Target, Probable Fe(2+)-trafficking protein from Koribacter versatilis: MAHMVKCVKLGREAEGLEEPPFDSELGQKIYNNVSAEAWRGWTEHQKMLLNEYRLQPWKKEHQEFLVQQMEAYFFGEGSEAPKEFVPPSH

Starting binder: SPSLPEQIAELVREMRELLRELPFHPKGSVTGPYPAEVYEAFEKIAAEIERKVREVLRRGEGRLSPEQRENLEDMVEYLERIRASLARKRARAQ

The two are predicted to dock like this:
Amino acid sequence: MAHMVKCVKLGREAEGLEEPPFDSELGQKIYNNVSAEAWRGWTEHQKMLLNEYRLQPWKKEHQEFLVQQMEAYFFGEGSEAPKEFVPPSH
Amino acid sequence: SPSLPEQIAELVREMRELLRELPFHPKGSVTGPYPAEVYEAFEKIAAEIERKVREVLRRGEGRLSPEQRENLEDMVEYLERIRASLARKRARAQ
């Protein structure tokens, strides 16, 4: 059974995710407002971020960066590529 | 035989490769949907990487820098989250 949402990223109604992507307020917000199509766009964008910034997602600072990028991607003022990631000191 | 730094670098490469292939969110939950067999395959890969990381932590005791130890411990914690998410997804897909 398809779950339909008015996708904030696409600006139209589209098939949503089967379930929230994770247990949190942000996860629920994504479930209610982001289509499966838009989510796949984010996963491709995340791959780009991993490669461009040489991210190691098991590191807390890199996790926080990715979460901020995900929120901006779906709910920010635009989906532009990050200009520059300045990692915390190593 | 590879040195400890070489072993760690290989594990970092393996971990990054897993995360390139696996759709995930930054806090370590896996997104789907996939067939149960796909989740199971990723579970095995993640478990093998975790086993290797734990072995390096064990065999490197006293020889790891604080930074190396923290990195490997963070990897274990993240892999535990990934594996739990994969197991949950696999169970739902059955």

All structures and binding effects described here are predicted by computer rather than measured in a laboratory.

## Step 1: F24K

Q: What does F24K do in the binder's loop?

A: Predicted affinity holds level. Lysine keeps the backbone hydrogen bond to target Q46 but loses the ring's packing against Q46, L50 and P57. New contacts elsewhere may compensate. Only improvements are carried forward, so the start remains the running best.

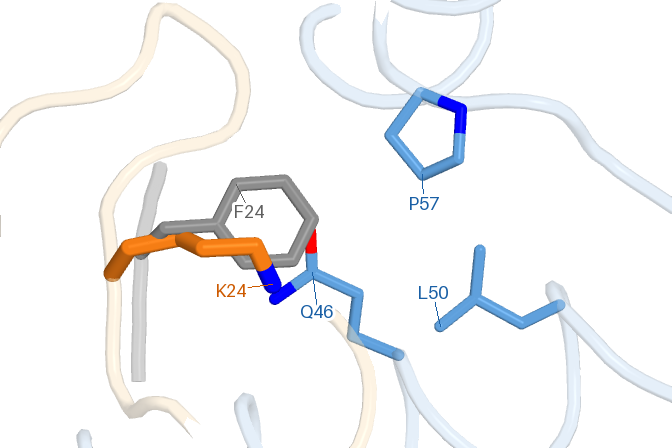
F24K beside target Q46, L50 and P57, with the old side chain gray, the new one orange and target residues blue. These views use one predicted model apiece and draw its polar contacts as dashes; the text follows the consensus of the predictions, so the two can differ.

## Step 2: V12Y, P26T, D74V

Q: How do helix mutations V12Y and D74V fare with loop mutation P26T?

A: The design is predicted to bind worse. Y12 only grazes target W58, where valine nestled, and T26 trades target M70 for Q63. Hydrogen bonds to target L55 and Q46 also disappear, though no single mutation can be blamed.

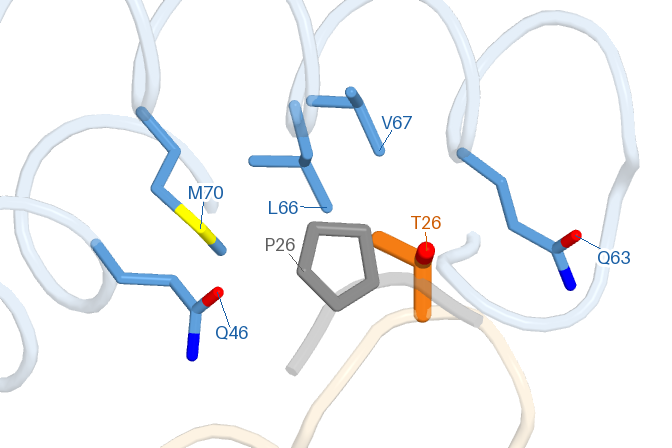
P26T near target Q63, L66, V67 and M70.

## Step 3: S29V, T31S

Q: What comes of S29V and T31S, further along the loop?

A: The modelled interface is about as good as before. V29 rests against target P21, while S31 retains a hydroxyl and the hydrogen bond to target W39.

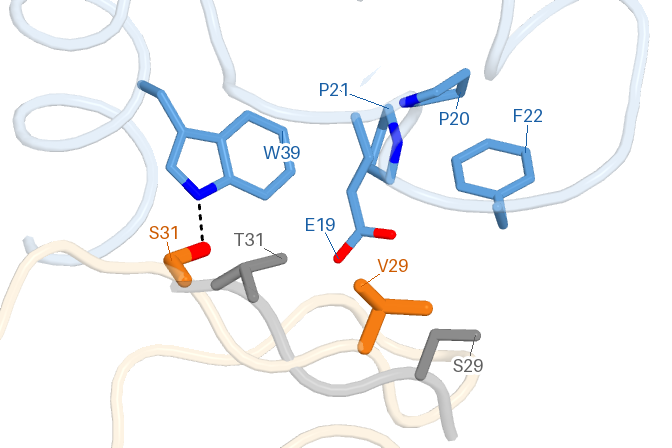
S29V and T31S beside target P21, F22 and W39.

## Step 4: P26S

Q: What happens when P26S replaces a rigid loop proline?

A: Predicted binding hardly changes. Serine leaves the target's hydrophobic L66, V67 and M70 for F22. Binder F24 finds target W39, W42 and T43, suggesting an adaptable loop.

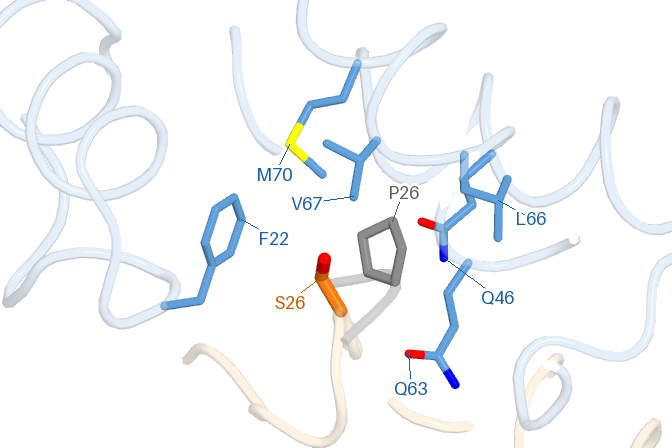
P26S with target F22, L66, V67 and M70.

## Step 5: F24G, H25E

Q: How does the loop respond to F24G with H25E?

A: Predicted affinity stays similar. Glycine gives up the ring's packing but still bonds to target Q46 through its backbone. E25 lies against target F22 and W39, as histidine does.

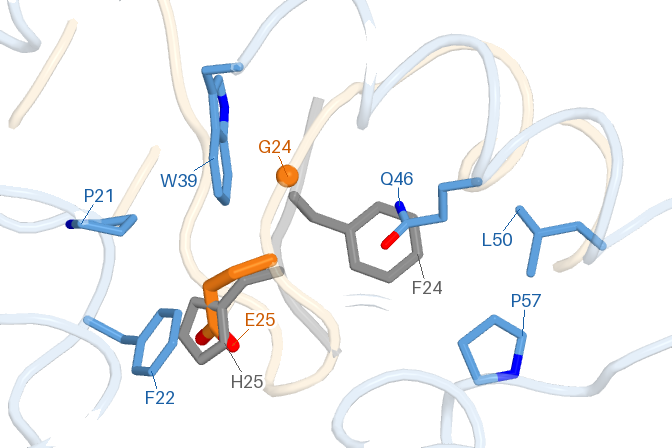
F24G and H25E near target F22, W39 and Q46.

## Step 6: F24H, H25I, M75V

Q: What if F24H and H25I accompany M75V in helix 3?

A: The design is predicted to bind about equally well. H24 keeps only the backbone bond to target Q46, I25 exchanges target W39 for M70, and the smaller V75 still reaches target W58.

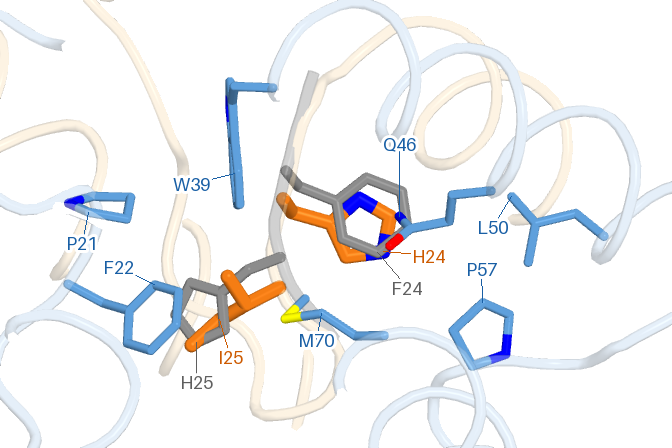
F24H and H25I among target F22, W39, Q46 and M70.

## Step 7: F24G

Q: What does F24G do alone?

A: Predicted binding is essentially unchanged, although both the packing and the bond to target Q46 fade. Binder R20, S29 and T31 gain contacts, which may offset the missing ring.

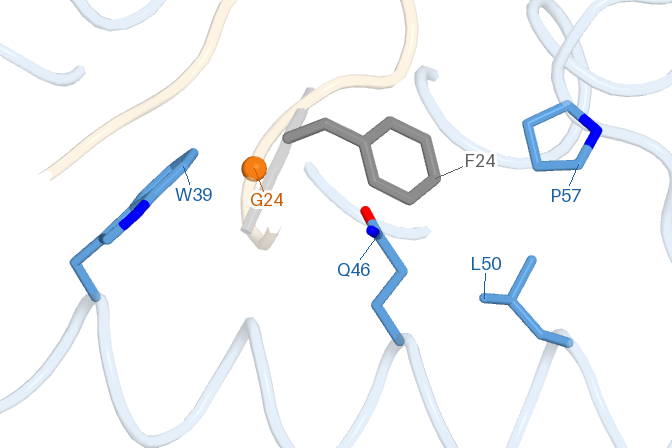
F24G beside target W39, Q46, L50 and P57.

## Step 8: R16K, R81Y, K89H

Q: What follows from R16K in helix 1 with R81Y and K89H in helix 3?

A: Predicted affinity falls. K16 loses arginine's contact with target R54 and its hydrogen bond to the L55 backbone. H89 replaces a salt bridge to target E19 with a hydrogen bond, and Y81 finds no lasting partner. These losses may add up.

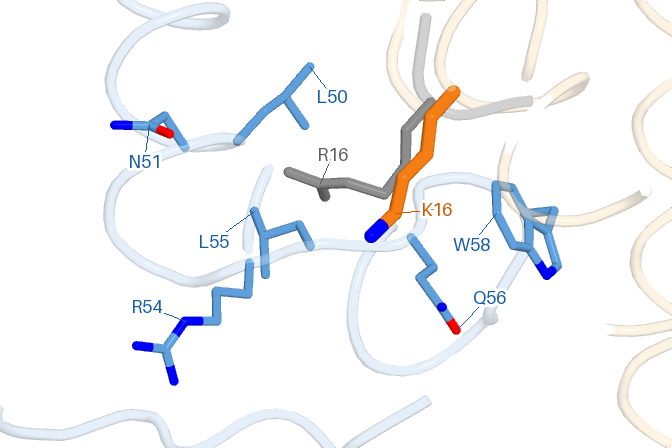
R16K near target R54, L55 and W58.

## Step 9: R16L

Q: How does R16L fare by itself?

A: The modelled interface holds steady. Leucine also loses target R54 and L55 while keeping W58, and binder R20 gains a hydrogen bond to target N51. Arginine 16 therefore seems replaceable.

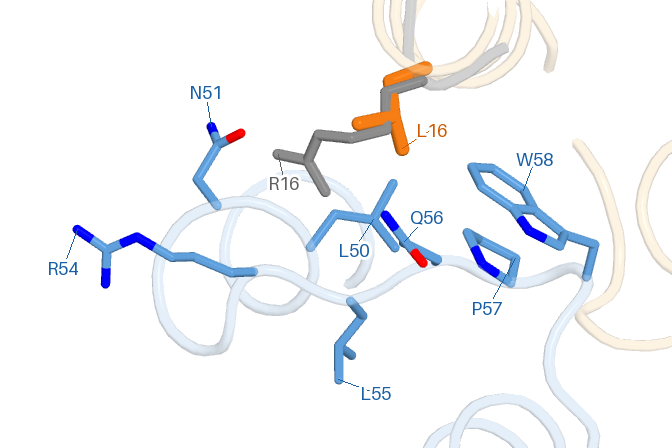
R16L beside target N51, R54, L55 and W58.

## Step 10: R16Q, H25Y, N71I

Q: What about R16Q and H25Y with N71I in helix 3?

A: Little changes in predicted affinity. Q16 preserves the bond to target L55, and Y25 spreads across target P21, F22, V67 and M70. Isoleucine cannot make asparagine's hydrogen bond to target W58, so gains and losses may cancel.

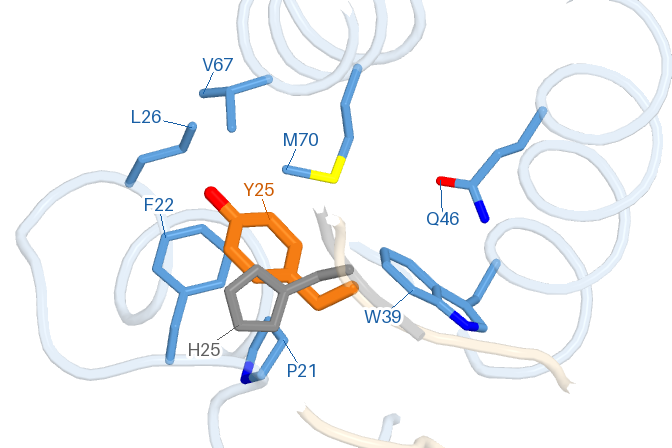
H25Y among target P21, F22, V67 and M70.

## Step 11: R16W, N71W, Y78V

Q: How do the helix mutations R16W, N71W and Y78V work together?

A: The design is predicted to bind far more weakly. Both tryptophans settle away from target W58, with W16 on target L50 and N51, and W71 on target Q56 and K59. The short V78 keeps target W58 but loses P57 and Q63. A loosened grip around P57 and W58 is a plausible cause.

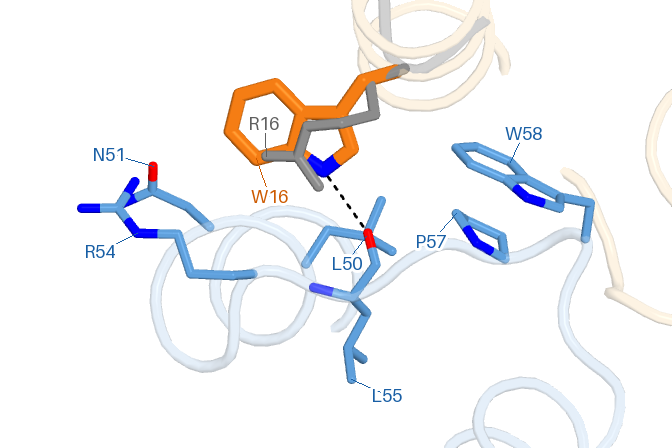
R16W near target L50, N51, L55 and W58.

## Step 12: R20L

Q: What does R20L do in helix 1?

A: Predicted affinity rises slightly, and R20L enters the running best. Arginine only brushes target K47 and N51, whereas leucine sits against K47 and L50. A nonpolar side chain probably suits L50 and the hydrocarbon stem of K47, while removing a positive charge near that lysine.

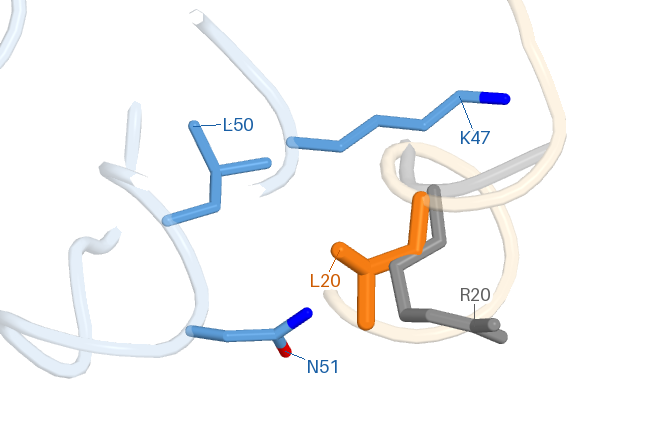
R20L beside target K47, L50 and N51.

## Step 13: P23D, N71H

Q: With L20 in place, what do loop mutation P23D and N71H bring?

A: Predicted binding stays level, so the pair is set aside. D23 gains a salt bridge to target K47 and a hydrogen bond to T43, but approaches the target's like-charged E44. H71 keeps the hydrogen bond to target W58 and adds packing against W58 and K59. Repulsion and a lost salt bridge to target E19 may offset these gains.

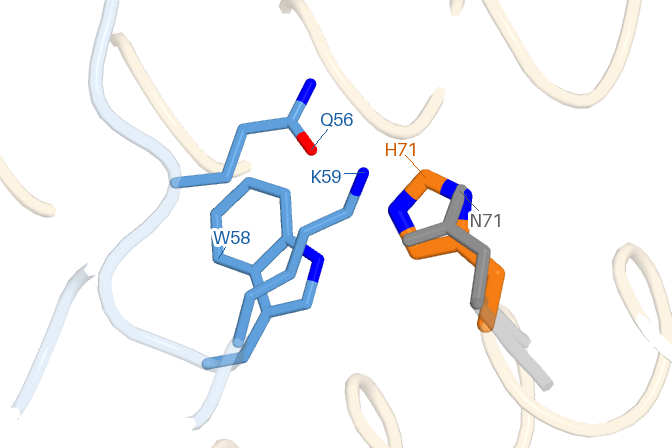
N71H with target Q56, W58 and K59.

## Step 14: K27D, N71H

Q: What if N71H is paired with loop mutation K27D?

A: The modelled interface improves, and both join the running best. The H71 ring again combines a hydrogen bond to target W58 with packing against W58 and K59. Position 27 hardly meets the target before or after, so contacts do not clearly explain why this pairing differs from the previous one.

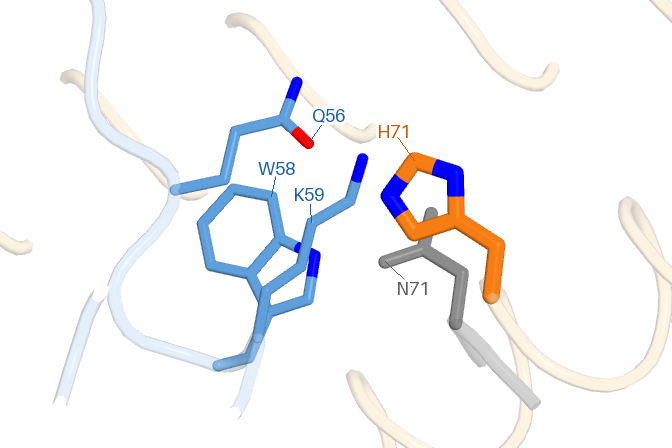
N71H near target Q56, W58 and K59.

## Step 15: H25E, P26S

Q: How does the running best respond to H25E with P26S?

A: It is predicted to bind worse. E25 swaps target M70 for W39, and S26 only skims target Q63, L66 and V67, where proline fits closely. Each appears in an earlier neutral step, so the cost may depend on their combination or the changed background.

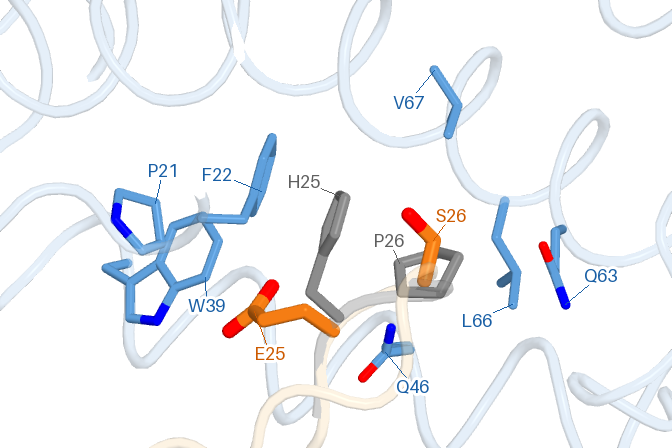
H25E and P26S among target F22, W39, Q63, L66 and V67.

## Step 16: R16A, H25L

Q: What results from R16A with H25L?

A: The modelled interface deteriorates. Alanine loses the hydrogen bonds to the target backbone at L50 and L55 and, unlike leucine earlier, scarcely reaches W58. L25 leaves target M70 for P21 and W39. Either mutation could contribute.

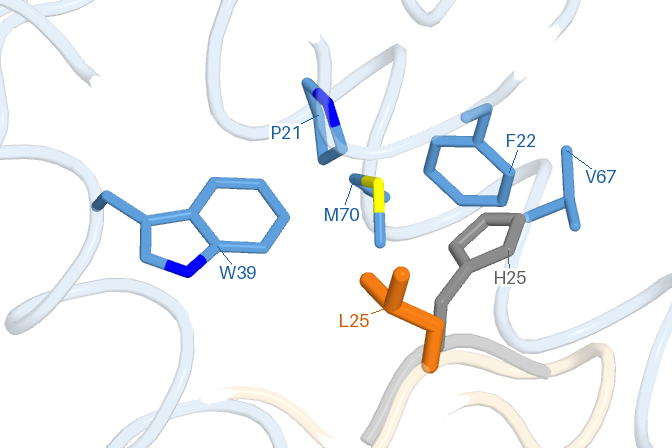
H25L beside target P21, F22, W39 and M70.

## Step 17: D74Q

Q: What happens when D74Q removes a charge from helix 3?

A: Predicted affinity barely moves. Both side chains make only glancing contact with target W58, which suggests a peripheral position.

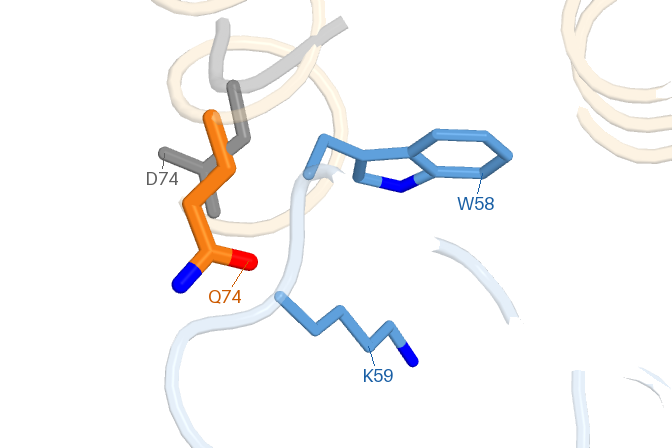
D74Q near target W58 and K59.

## Step 18: L20T, H25L, Y78Q

Q: How do L20T, H25L and Y78Q fare?

A: The design is predicted to bind more weakly. T20 trades target L50 for K47, L25 loses target M70, and Q78 loses target P57 while gaining a hydrogen bond to Q63. The new polar contact may not repay the lost hydrophobic packing.

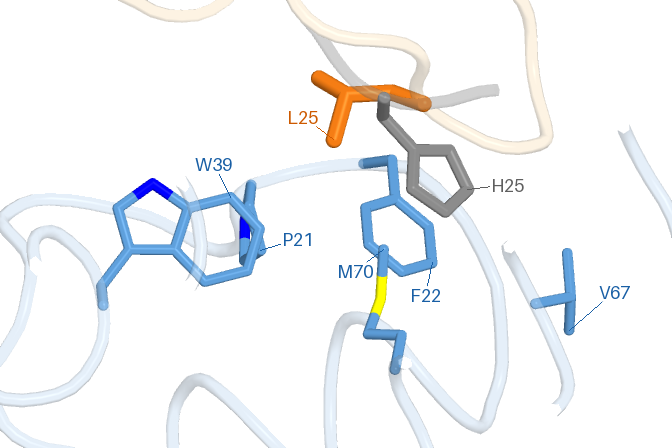
H25L with target F22, W39 and M70.

## Step 19: P23D, S29T, Y78L

Q: What comes of P23D, S29T and Y78L?

A: Predicted affinity rises, and all three are kept. D23 forms a salt bridge with target K47, T29 settles against target F22, and L78 preserves tyrosine's hydrophobic contact with target P57 and W58. None is tested alone, so the credit belongs to the set.

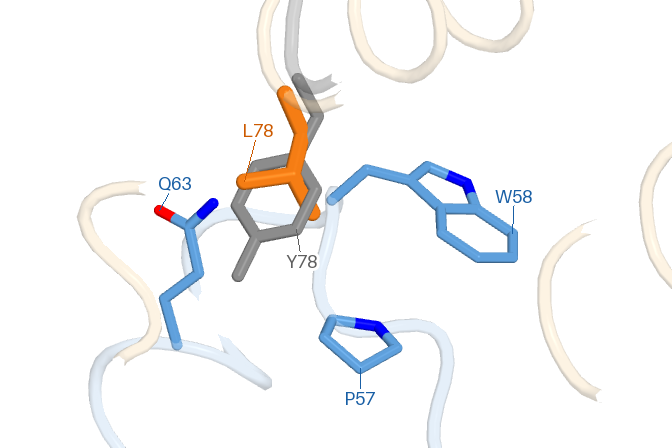
Y78L beside target P57, W58 and Q63.

## What the predictions favor

The best design carries R20L, P23D, K27D, S29T, N71H and Y78L. It is predicted to bind far better than the start, with a confidently modelled interface.

Final binder: SPSLPEQIAELVREMRELLLELDFHPDGTVTGPYPAEVYEAFEKIAAEIERKVREVLRRGEGRLSPEQREHLEDMVELLERIRASLARKRARAQ

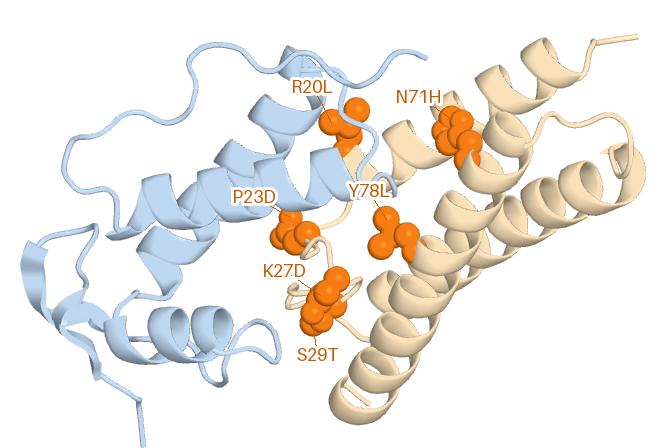
The final complex, with the target pale blue, the binder pale orange and mutated side chains as orange spheres.

The predictions favor surrounding target W58 with nonpolar binder side chains at 12, 15, 19, 75 and 78, with leucines 19 and 78 also covering target P57. Binder H71 adds a hydrogen-bonding ring, and position 16 suits a side chain that lies along W58, such as arginine. Leucine at 20, against target L50, is the only individually demonstrated gain, and a slight one.

The binder's loop is more forgiving, especially at 24. The favored version places an acid at 23 beside target K47, H25 and T29 against target F22, P26 against target L66, and T31 against target W39. In helix 3, the positive K89 and R92 pair with target E19.

The predictions discourage combinations that pull side chains away from target P57 and W58, whether through added bulk or lost reach, or that give up packing at target L50, L66 and M70 by introducing polar residues. These warnings come from grouped mutations, so they are less certain for any single position.